# Side-chain edits in a minibinder against an Enterovibrio YdhG-like domain-containing protein

Target, the YdhG-like domain-containing protein from Enterovibrio: MRTDVEEKLNSFPTQVRNALFSITSEIEKVAEKIGKNVDTSLKWGQPSFVVKGGTAVRLDWDAANPDYVIILFHCQTQLIETFREVMPEAFIYKGKRAIWLPINQPVPNEYLNTCIEVAFTYKSRKGLFLLGL

Starting minibinder: NNFGGLSPEDKENMRLYLEAKALMSIMSGEEAYKILKKKLRAKGLTDDEIYEKLDKVLEMMDQ

Predicted structure:
């Protein structure tokens, strides 16, 4: 993980930081499973994670919504639309690009891993019905 | 005219992009984002609409 991304993740309040690091752990597990290296960066100060052949997974938190971390996907990928159709009860989906994840509840890692894997294999799934889900 | 001028939405995206570039000439991308987000909230955009607009600007800045 790039030093500035790690510093950004460590800058959040403790409960938020713990939730974000739990998500980054799942990101690394999925990348390893599919045999790819994660490129990390900051976009708008938001930790961004991408692999070759995929689309970025970005993480955010804003004090205006303190009880949620936000997972962002590019809206043109139709990821959120697909996840809302296939796994409507897994997450709180907002707009065309966001999962809003409560930080005071267990993360549904199995569903989260599916979302990350679809994002990281996006180029091979683009154009498939429901992205091959 | 298939090569006509920018739509109202494209003009707004370009204006926001230029504003972002100006801010980033003197501050970090994170600081610029906070300023732009506050401005868009003051105009009445929801957080979802703000993510949409500023992610579009980010896309324009990447190349």

All structures and outcomes described here were predicted by computation, and none was measured in an experiment.

## Around target Trp44 and Arg97

The first variant put glutamine in place of Gly29, a helix 2 residue of the binder that only grazed target Trp44. The edit was predicted to favor binding, and this variant became the parent for subsequent edits. Gln29 lay against Trp44 and hydrogen-bonded to its backbone, probably supplying a grip that glycine, lacking a side chain, could not.

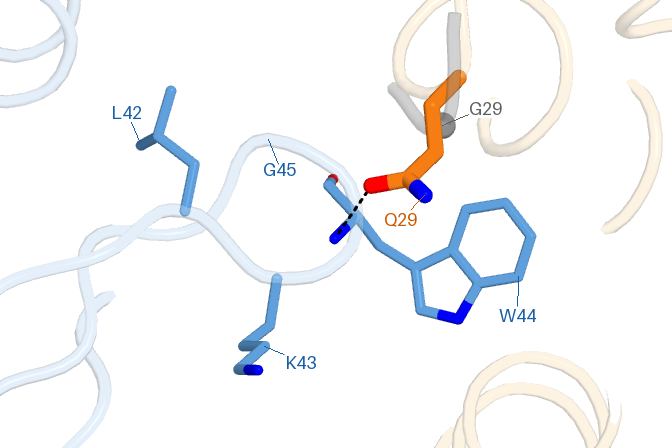
Glutamine (new, orange) in place of Gly29 (old, gray), with target Lys43, Trp44 and Gly45 in blue. In every panel, a dashed line is a polar contact in that particular model; the description keeps to bonds found in a majority of the models.

Aspartate in place of Glu30 was paired with tryptophan in place of Tyr51. Glu30, on helix 2, had formed a salt bridge with target Lys8 and touched Gly45; Tyr51, on helix 3, had hydrogen-bonded to target Asp60 and rested on Leu72 and Arg97. When both edits were applied, predicted binding went down. Asp30 kept its partners, whereas Trp51 reached target Ala98 but lost the Asp60 bond, a plausible though unisolated cause.

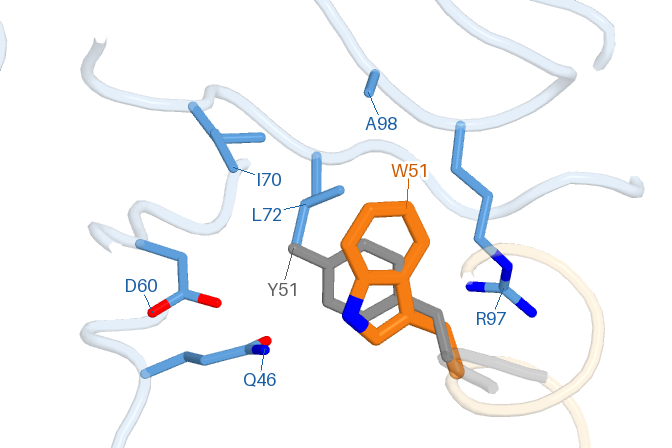
Tryptophan in place of Tyr51, with target Asp60, Leu72, Arg97 and Ala98.

Proline in place of Ala20 accompanied tyrosine in place of Asp48. Ala20, on helix 1, had brushed target Trp44, while Asp48, on helix 3, had hydrogen-bonded to the backbone of target Lys96 and Arg97. With these edits, the modelled binder appeared to bind far less tightly. No reliable complex emerged; proline may have disrupted its helix, or tyrosine may have fitted the target loop poorly.

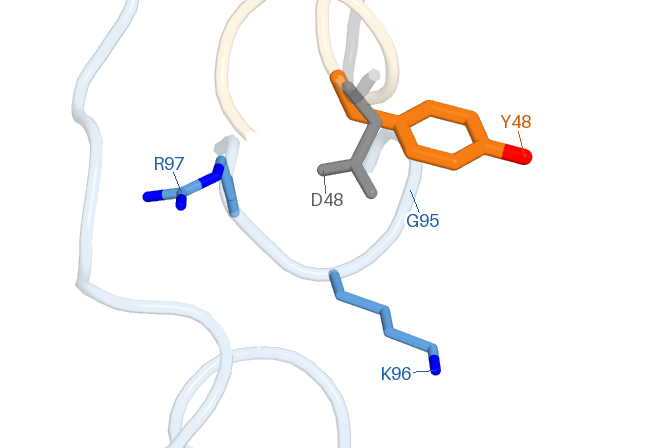
Tyrosine in place of Asp48, overlaid on the parent's pose beside target Gly95, Lys96 and Arg97.

Aspartate in place of Tyr33 removed a helix 2 side chain that lay on target Trp44 and hydrogen-bonded to Gln46. In the model, this left the binder much worse at binding. Its placement became uncertain, perhaps because a short, charged side chain could neither cover the tryptophan nor reach Gln46.

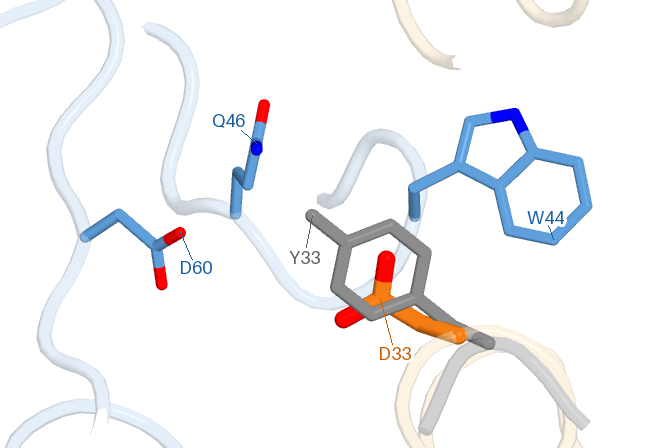
Aspartate in place of Tyr33, with target Trp44, Gln46 and Asp60.

On helix 3, valine in place of Leu54 came with glycine in place of Asp55. Leu54 had held target Trp44 through packing and a backbone hydrogen bond, and Asp55 had formed salt bridges with target Arg58 and Arg97. The pair reduced predicted affinity. The binder shifted, Val54 had no lasting contact, and both bridges vanished. Lost contacts or a less stable helix could have been responsible.

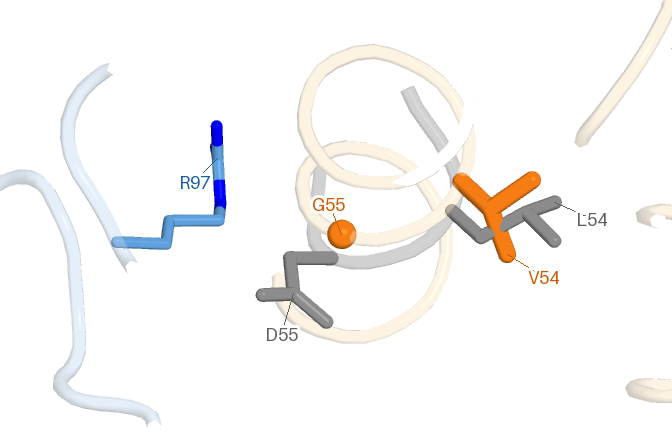
Valine and glycine in place of Leu54 and Asp55 near target Arg97, with the parent overlaid on the new pose.

Asparagine in place of Glu52 altered a helix 3 residue that scarcely reached target Arg97 in the parent. The edit seemed favorable to modelled binding and was carried forward. Asn52 hydrogen-bonded to Arg97, suggesting that a well-placed neutral amide was worth more than a poorly engaged negative charge.

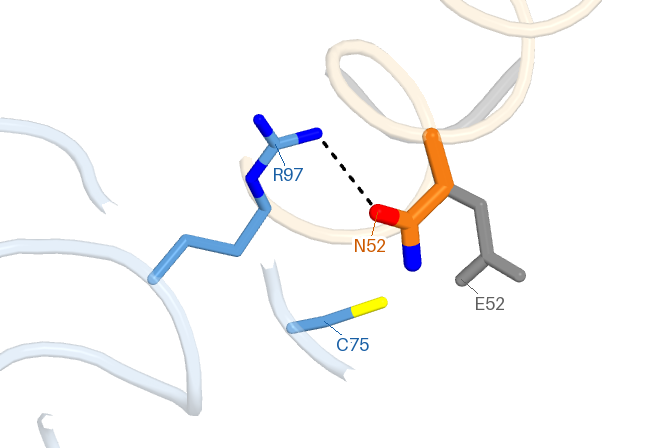
Asparagine in place of Glu52, with target Cys75 and Arg97.

Glutamate in place of Asp55 lengthened the side chain bridging target Arg58 and Arg97. Once it was introduced, predicted binding fell sharply. Glu55 retained only the Arg58 bridge, so engaging both arginines apparently depended on length as well as charge.

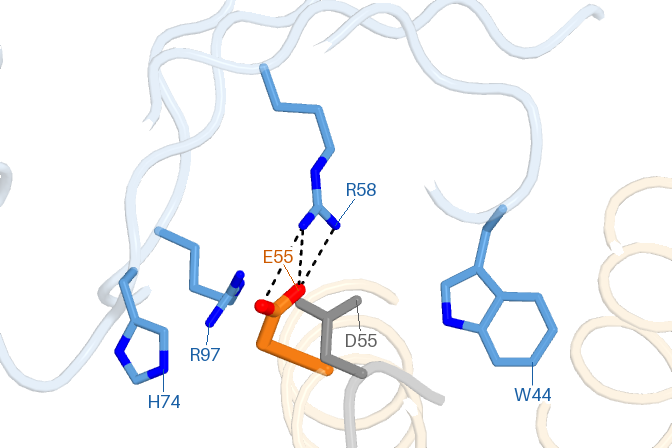
Glutamate in place of Asp55, with target Arg58, His74 and Arg97.

Glycine in place of Gln29 restored the starting residue where glutamine had packed against target Trp44 and bonded to its backbone. With this reversion, the binder was predicted to hold the target less tightly. Gly29 again hardly met Trp44, and a new contact from binder Met61 to that tryptophan apparently did not compensate.

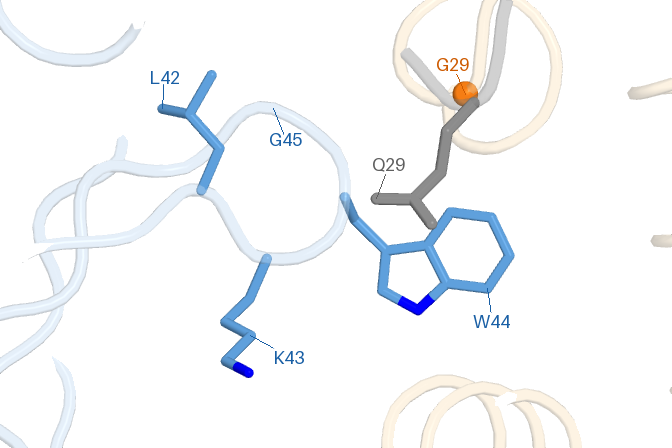
Glycine in place of Gln29, with target Lys43, Trp44 and Gly45.

## The contact faces of binder helices 2 and 3

Phenylalanine in place of Tyr51 was combined with isoleucine in place of Asn52. Both old residues had hydrogen-bonded to target Arg97, the tyrosine through its backbone, and Tyr51 also to Asp60. The model rated the resulting binder far worse at binding. Phe51 lay against target His74 and Arg97, and Ile52 against Cys75 and Gln76, while helix 2 lost its links to target Gln46 and Asp62. Nonpolar packing seemingly could not replace the hydrogen bonds that aligned the binder.

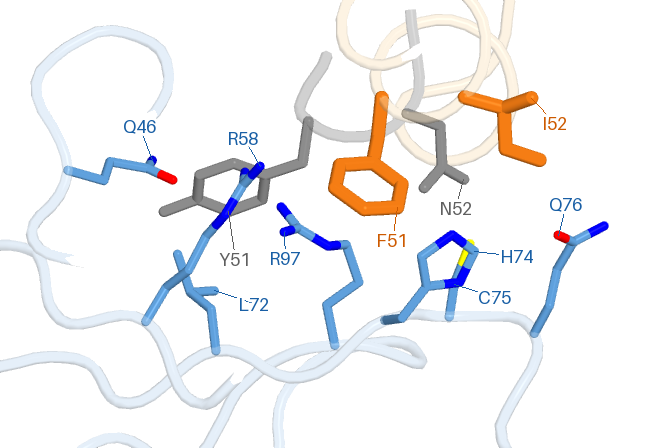
Phenylalanine and isoleucine in place of Tyr51 and Asn52, with target His74, Cys75, Gln76 and Arg97.

Glutamate in place of Leu58 brought charge to a helix 3 position resting on target Lys43 and Trp44. The edit greatly reduced computed affinity. Glu58 still touched Lys43 and gained a salt bridge with target Arg58, but both it and binder Met24 lost contact with Trp44. Nonpolar cover for the tryptophan probably mattered more than the added ion pair.

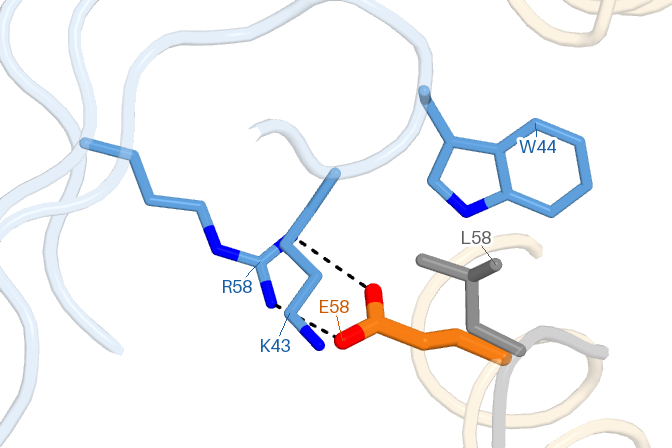
Glutamate in place of Leu58, with target Lys43, Trp44 and Arg58.

Methionine in place of Tyr33 exchanged the residue contacting target Trp44 and Gln46 for a flexible, nonpolar one. This seemed strongly unfavorable to predicted binding. Met33 still touched Trp44, but the Gln46 hydrogen bond disappeared, as did the bridge from binder Arg41 to target Asp62. Together with the aspartate variant, this suggested a need for tyrosine's combination of ring and hydroxyl.

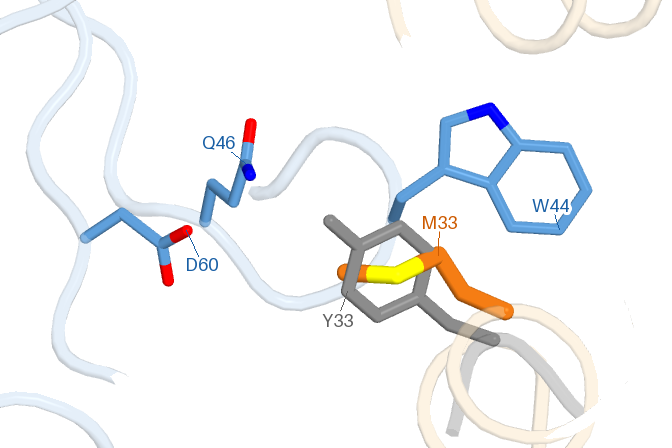
Methionine in place of Tyr33, with target Trp44, Gln46 and Asp60.

Proline in place of Asp47 and glutamine in place of the binder's Asp62 changed opposite ends of helix 3. Asp47 had skimmed target Trp100, and Asp62 had no consistent partner. With both applied, predicted binding stayed about level, and the parent was retained. Pro47 made no lasting contact and Gln62 merely brushed target Lys43, consistent with both positions being peripheral.

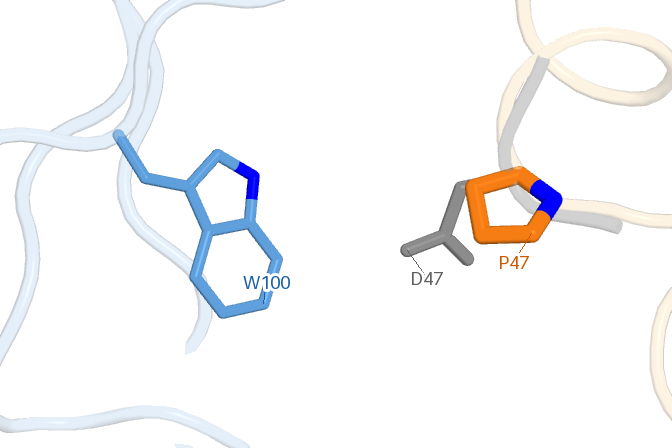
Proline in place of Asp47, with target Trp100.

Phenylalanine in place of Leu54 and threonine in place of Val57 changed helix 3 residues that both lay against target Trp44. With this pair, the modelled binder appeared to bind more tightly, and both edits were carried forward. The new residues preserved the old contacts, and binder Met61 joined them on Trp44. Aromatic packing by Phe54 may have helped, although neither edit was tested alone.

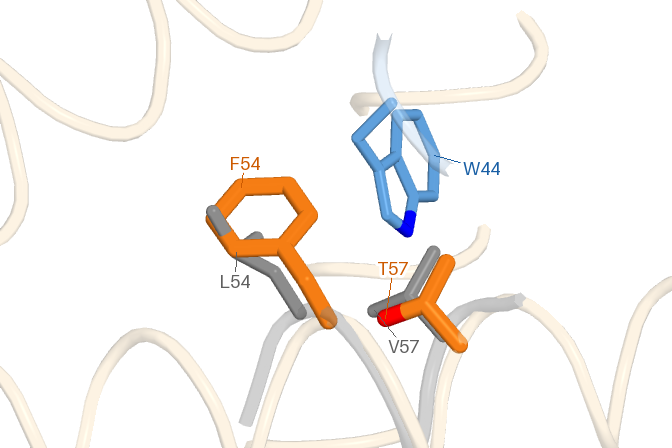
Phenylalanine and threonine in place of Leu54 and Val57, with target Trp44.

## Target Trp44, Asp60, Asp62 and the Lys94–Lys96 loop

Tyrosine in place of Lys37 was introduced with serine in place of Thr57. Lys37, on helix 2, had formed a salt bridge with target Asp62, and Thr57 had touched Trp44. In the model, the edits left the binder much poorer at binding. No dependable pose was available to explain this, though losing the lysine's charge or the threonine's methyl group could have contributed.

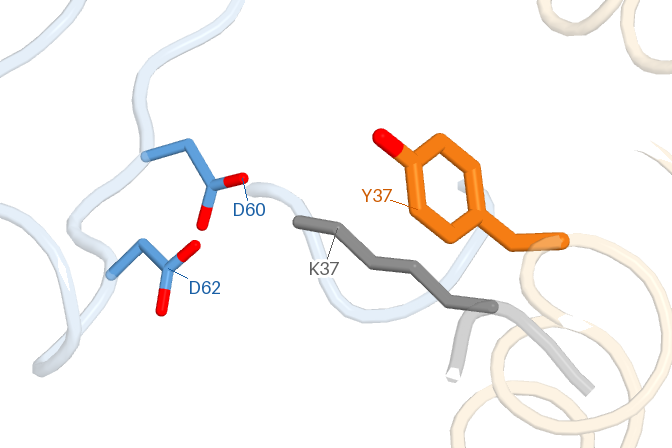
Tyrosine in place of Lys37, with target Asp60 and Asp62.

Glutamate in place of Tyr51 came with methionine in place of Phe54. Tyr51 had engaged target Asp60, Leu72 and Arg97, and Phe54 had held Trp44. Together the edits cut predicted affinity severely. Met54 kept the Trp44 contacts, while Glu51 retained only packing against Arg97. An acid near Asp60 was probably unwelcome, but the loss of either ring may also have counted.

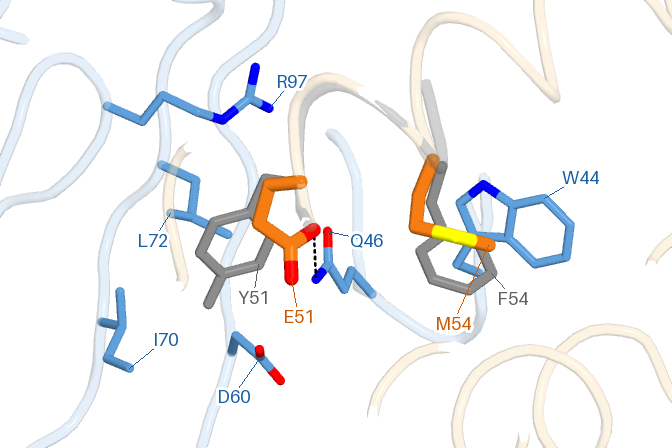
Glutamate and methionine in place of Tyr51 and Phe54, with target Trp44, Asp60, Leu72 and Arg97.

Tyrosine in place of Phe54 added a hydroxyl to the ring lying on target Trp44. The edit was computed to be highly unfavorable to binding. The binder could not be placed reliably, so contacts offered no explanation; possibly the hydroxyl lacked room or a polar partner.

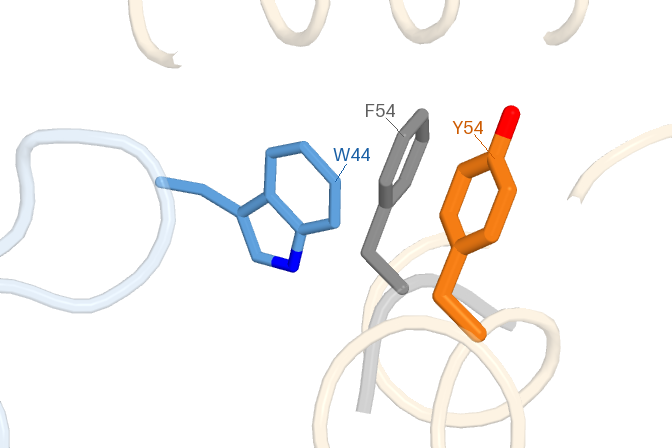
Tyrosine in place of Phe54, overlaid on the parent's pose beside target Trp44.

Glutamine in place of Asp48 changed a residue that touched target Gly95 and Arg97 and hydrogen-bonded to the Lys96 backbone. When it was applied, expected binding dropped steeply. Gln48 rested on target Lys94 and Gly95 without that bond, and binder Tyr51 and Asn52 lost their hydrogen bonds to Arg97, although binder Glu59 gained one to target His74. The short carboxylate had probably anchored this end of helix 3.

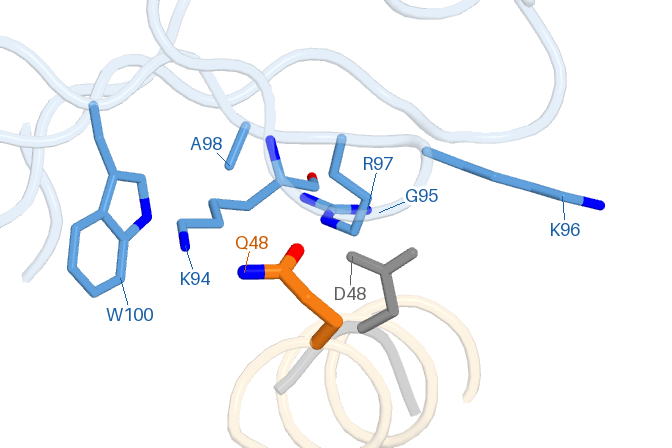
Glutamine in place of Asp48, with target Lys94, Gly95, Lys96 and Arg97.

Glutamine in place of Tyr51 was paired with valine in place of Leu58. The tyrosine had contacted target Asp60, Leu72 and Arg97, and the leucine target Lys43 and Trp44. With both edits, the binder was predicted to bind far more weakly. No trustworthy arrangement was found, perhaps because the smaller side chains thinned the packing at both sites.

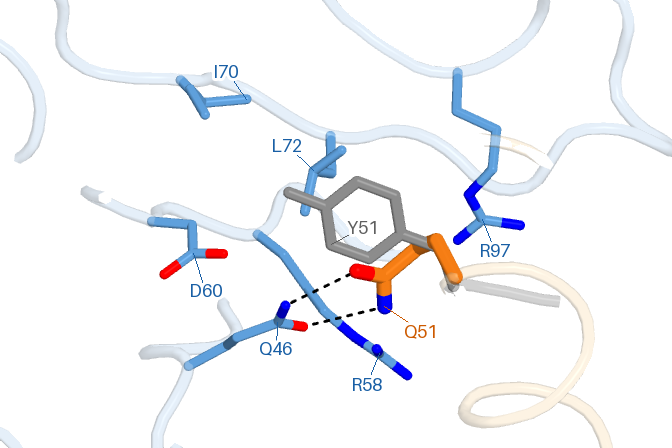
Glutamine in place of Tyr51, with target Asp60, Leu72 and Arg97.

## The whole interface

The best design carried Gln29, Asn52, Phe54 and Thr57. Its interface was modelled with confidence, and its predicted binding was far better than that of the starting design.

Final sequence: NNFGGLSPEDKENMRLYLEAKALMSIMSQEEAYKILKKKLRAKGLTDDEIYNKFDKTLEMMDQ

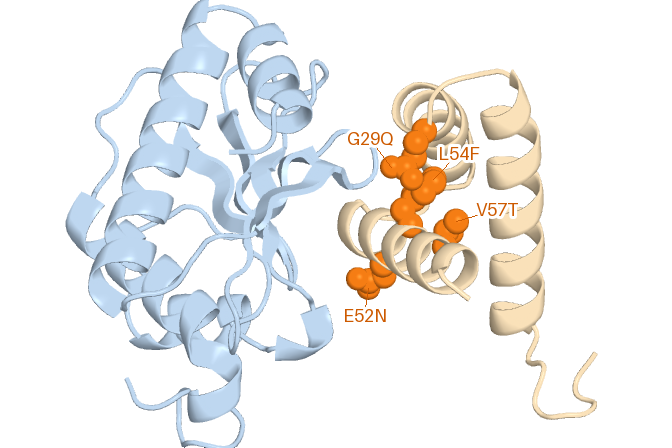
The final complex, with the target pale blue, the binder pale orange and side chains that differ from the start as orange spheres.

The predictions favored enclosing target Trp44 with binder Met24, Gln29, Tyr33, Phe54, Thr57, Leu58 and Met61. Positions 54 and 58 suited sizeable nonpolar side chains, whereas Gln29 and Tyr33 combined packing with hydrogen bonding. Around target Arg97, they favored short polar residues in the binder: Asp48 against the loop backbone, Asn52 as a hydrogen-bond partner and Asp55 bridging to both Arg97 and Arg58. Binder Tyr51 supplied a ring for target Leu72 and a hydroxyl for Asp60. Salt bridges from binder Glu30 to target Lys8, and from binder Lys37 and Arg41 to target Asp62, completed the interface, though none was probed alone.

The edits to avoid, on these predictions, were glycine at binder position 29, longer side chains at 48 or 55, a hydroxyl on the ring at 54 and an acid at 58. Every variant that gave up Tyr33 or Tyr51 also fared worse, although Tyr51 was only ever changed alongside another residue.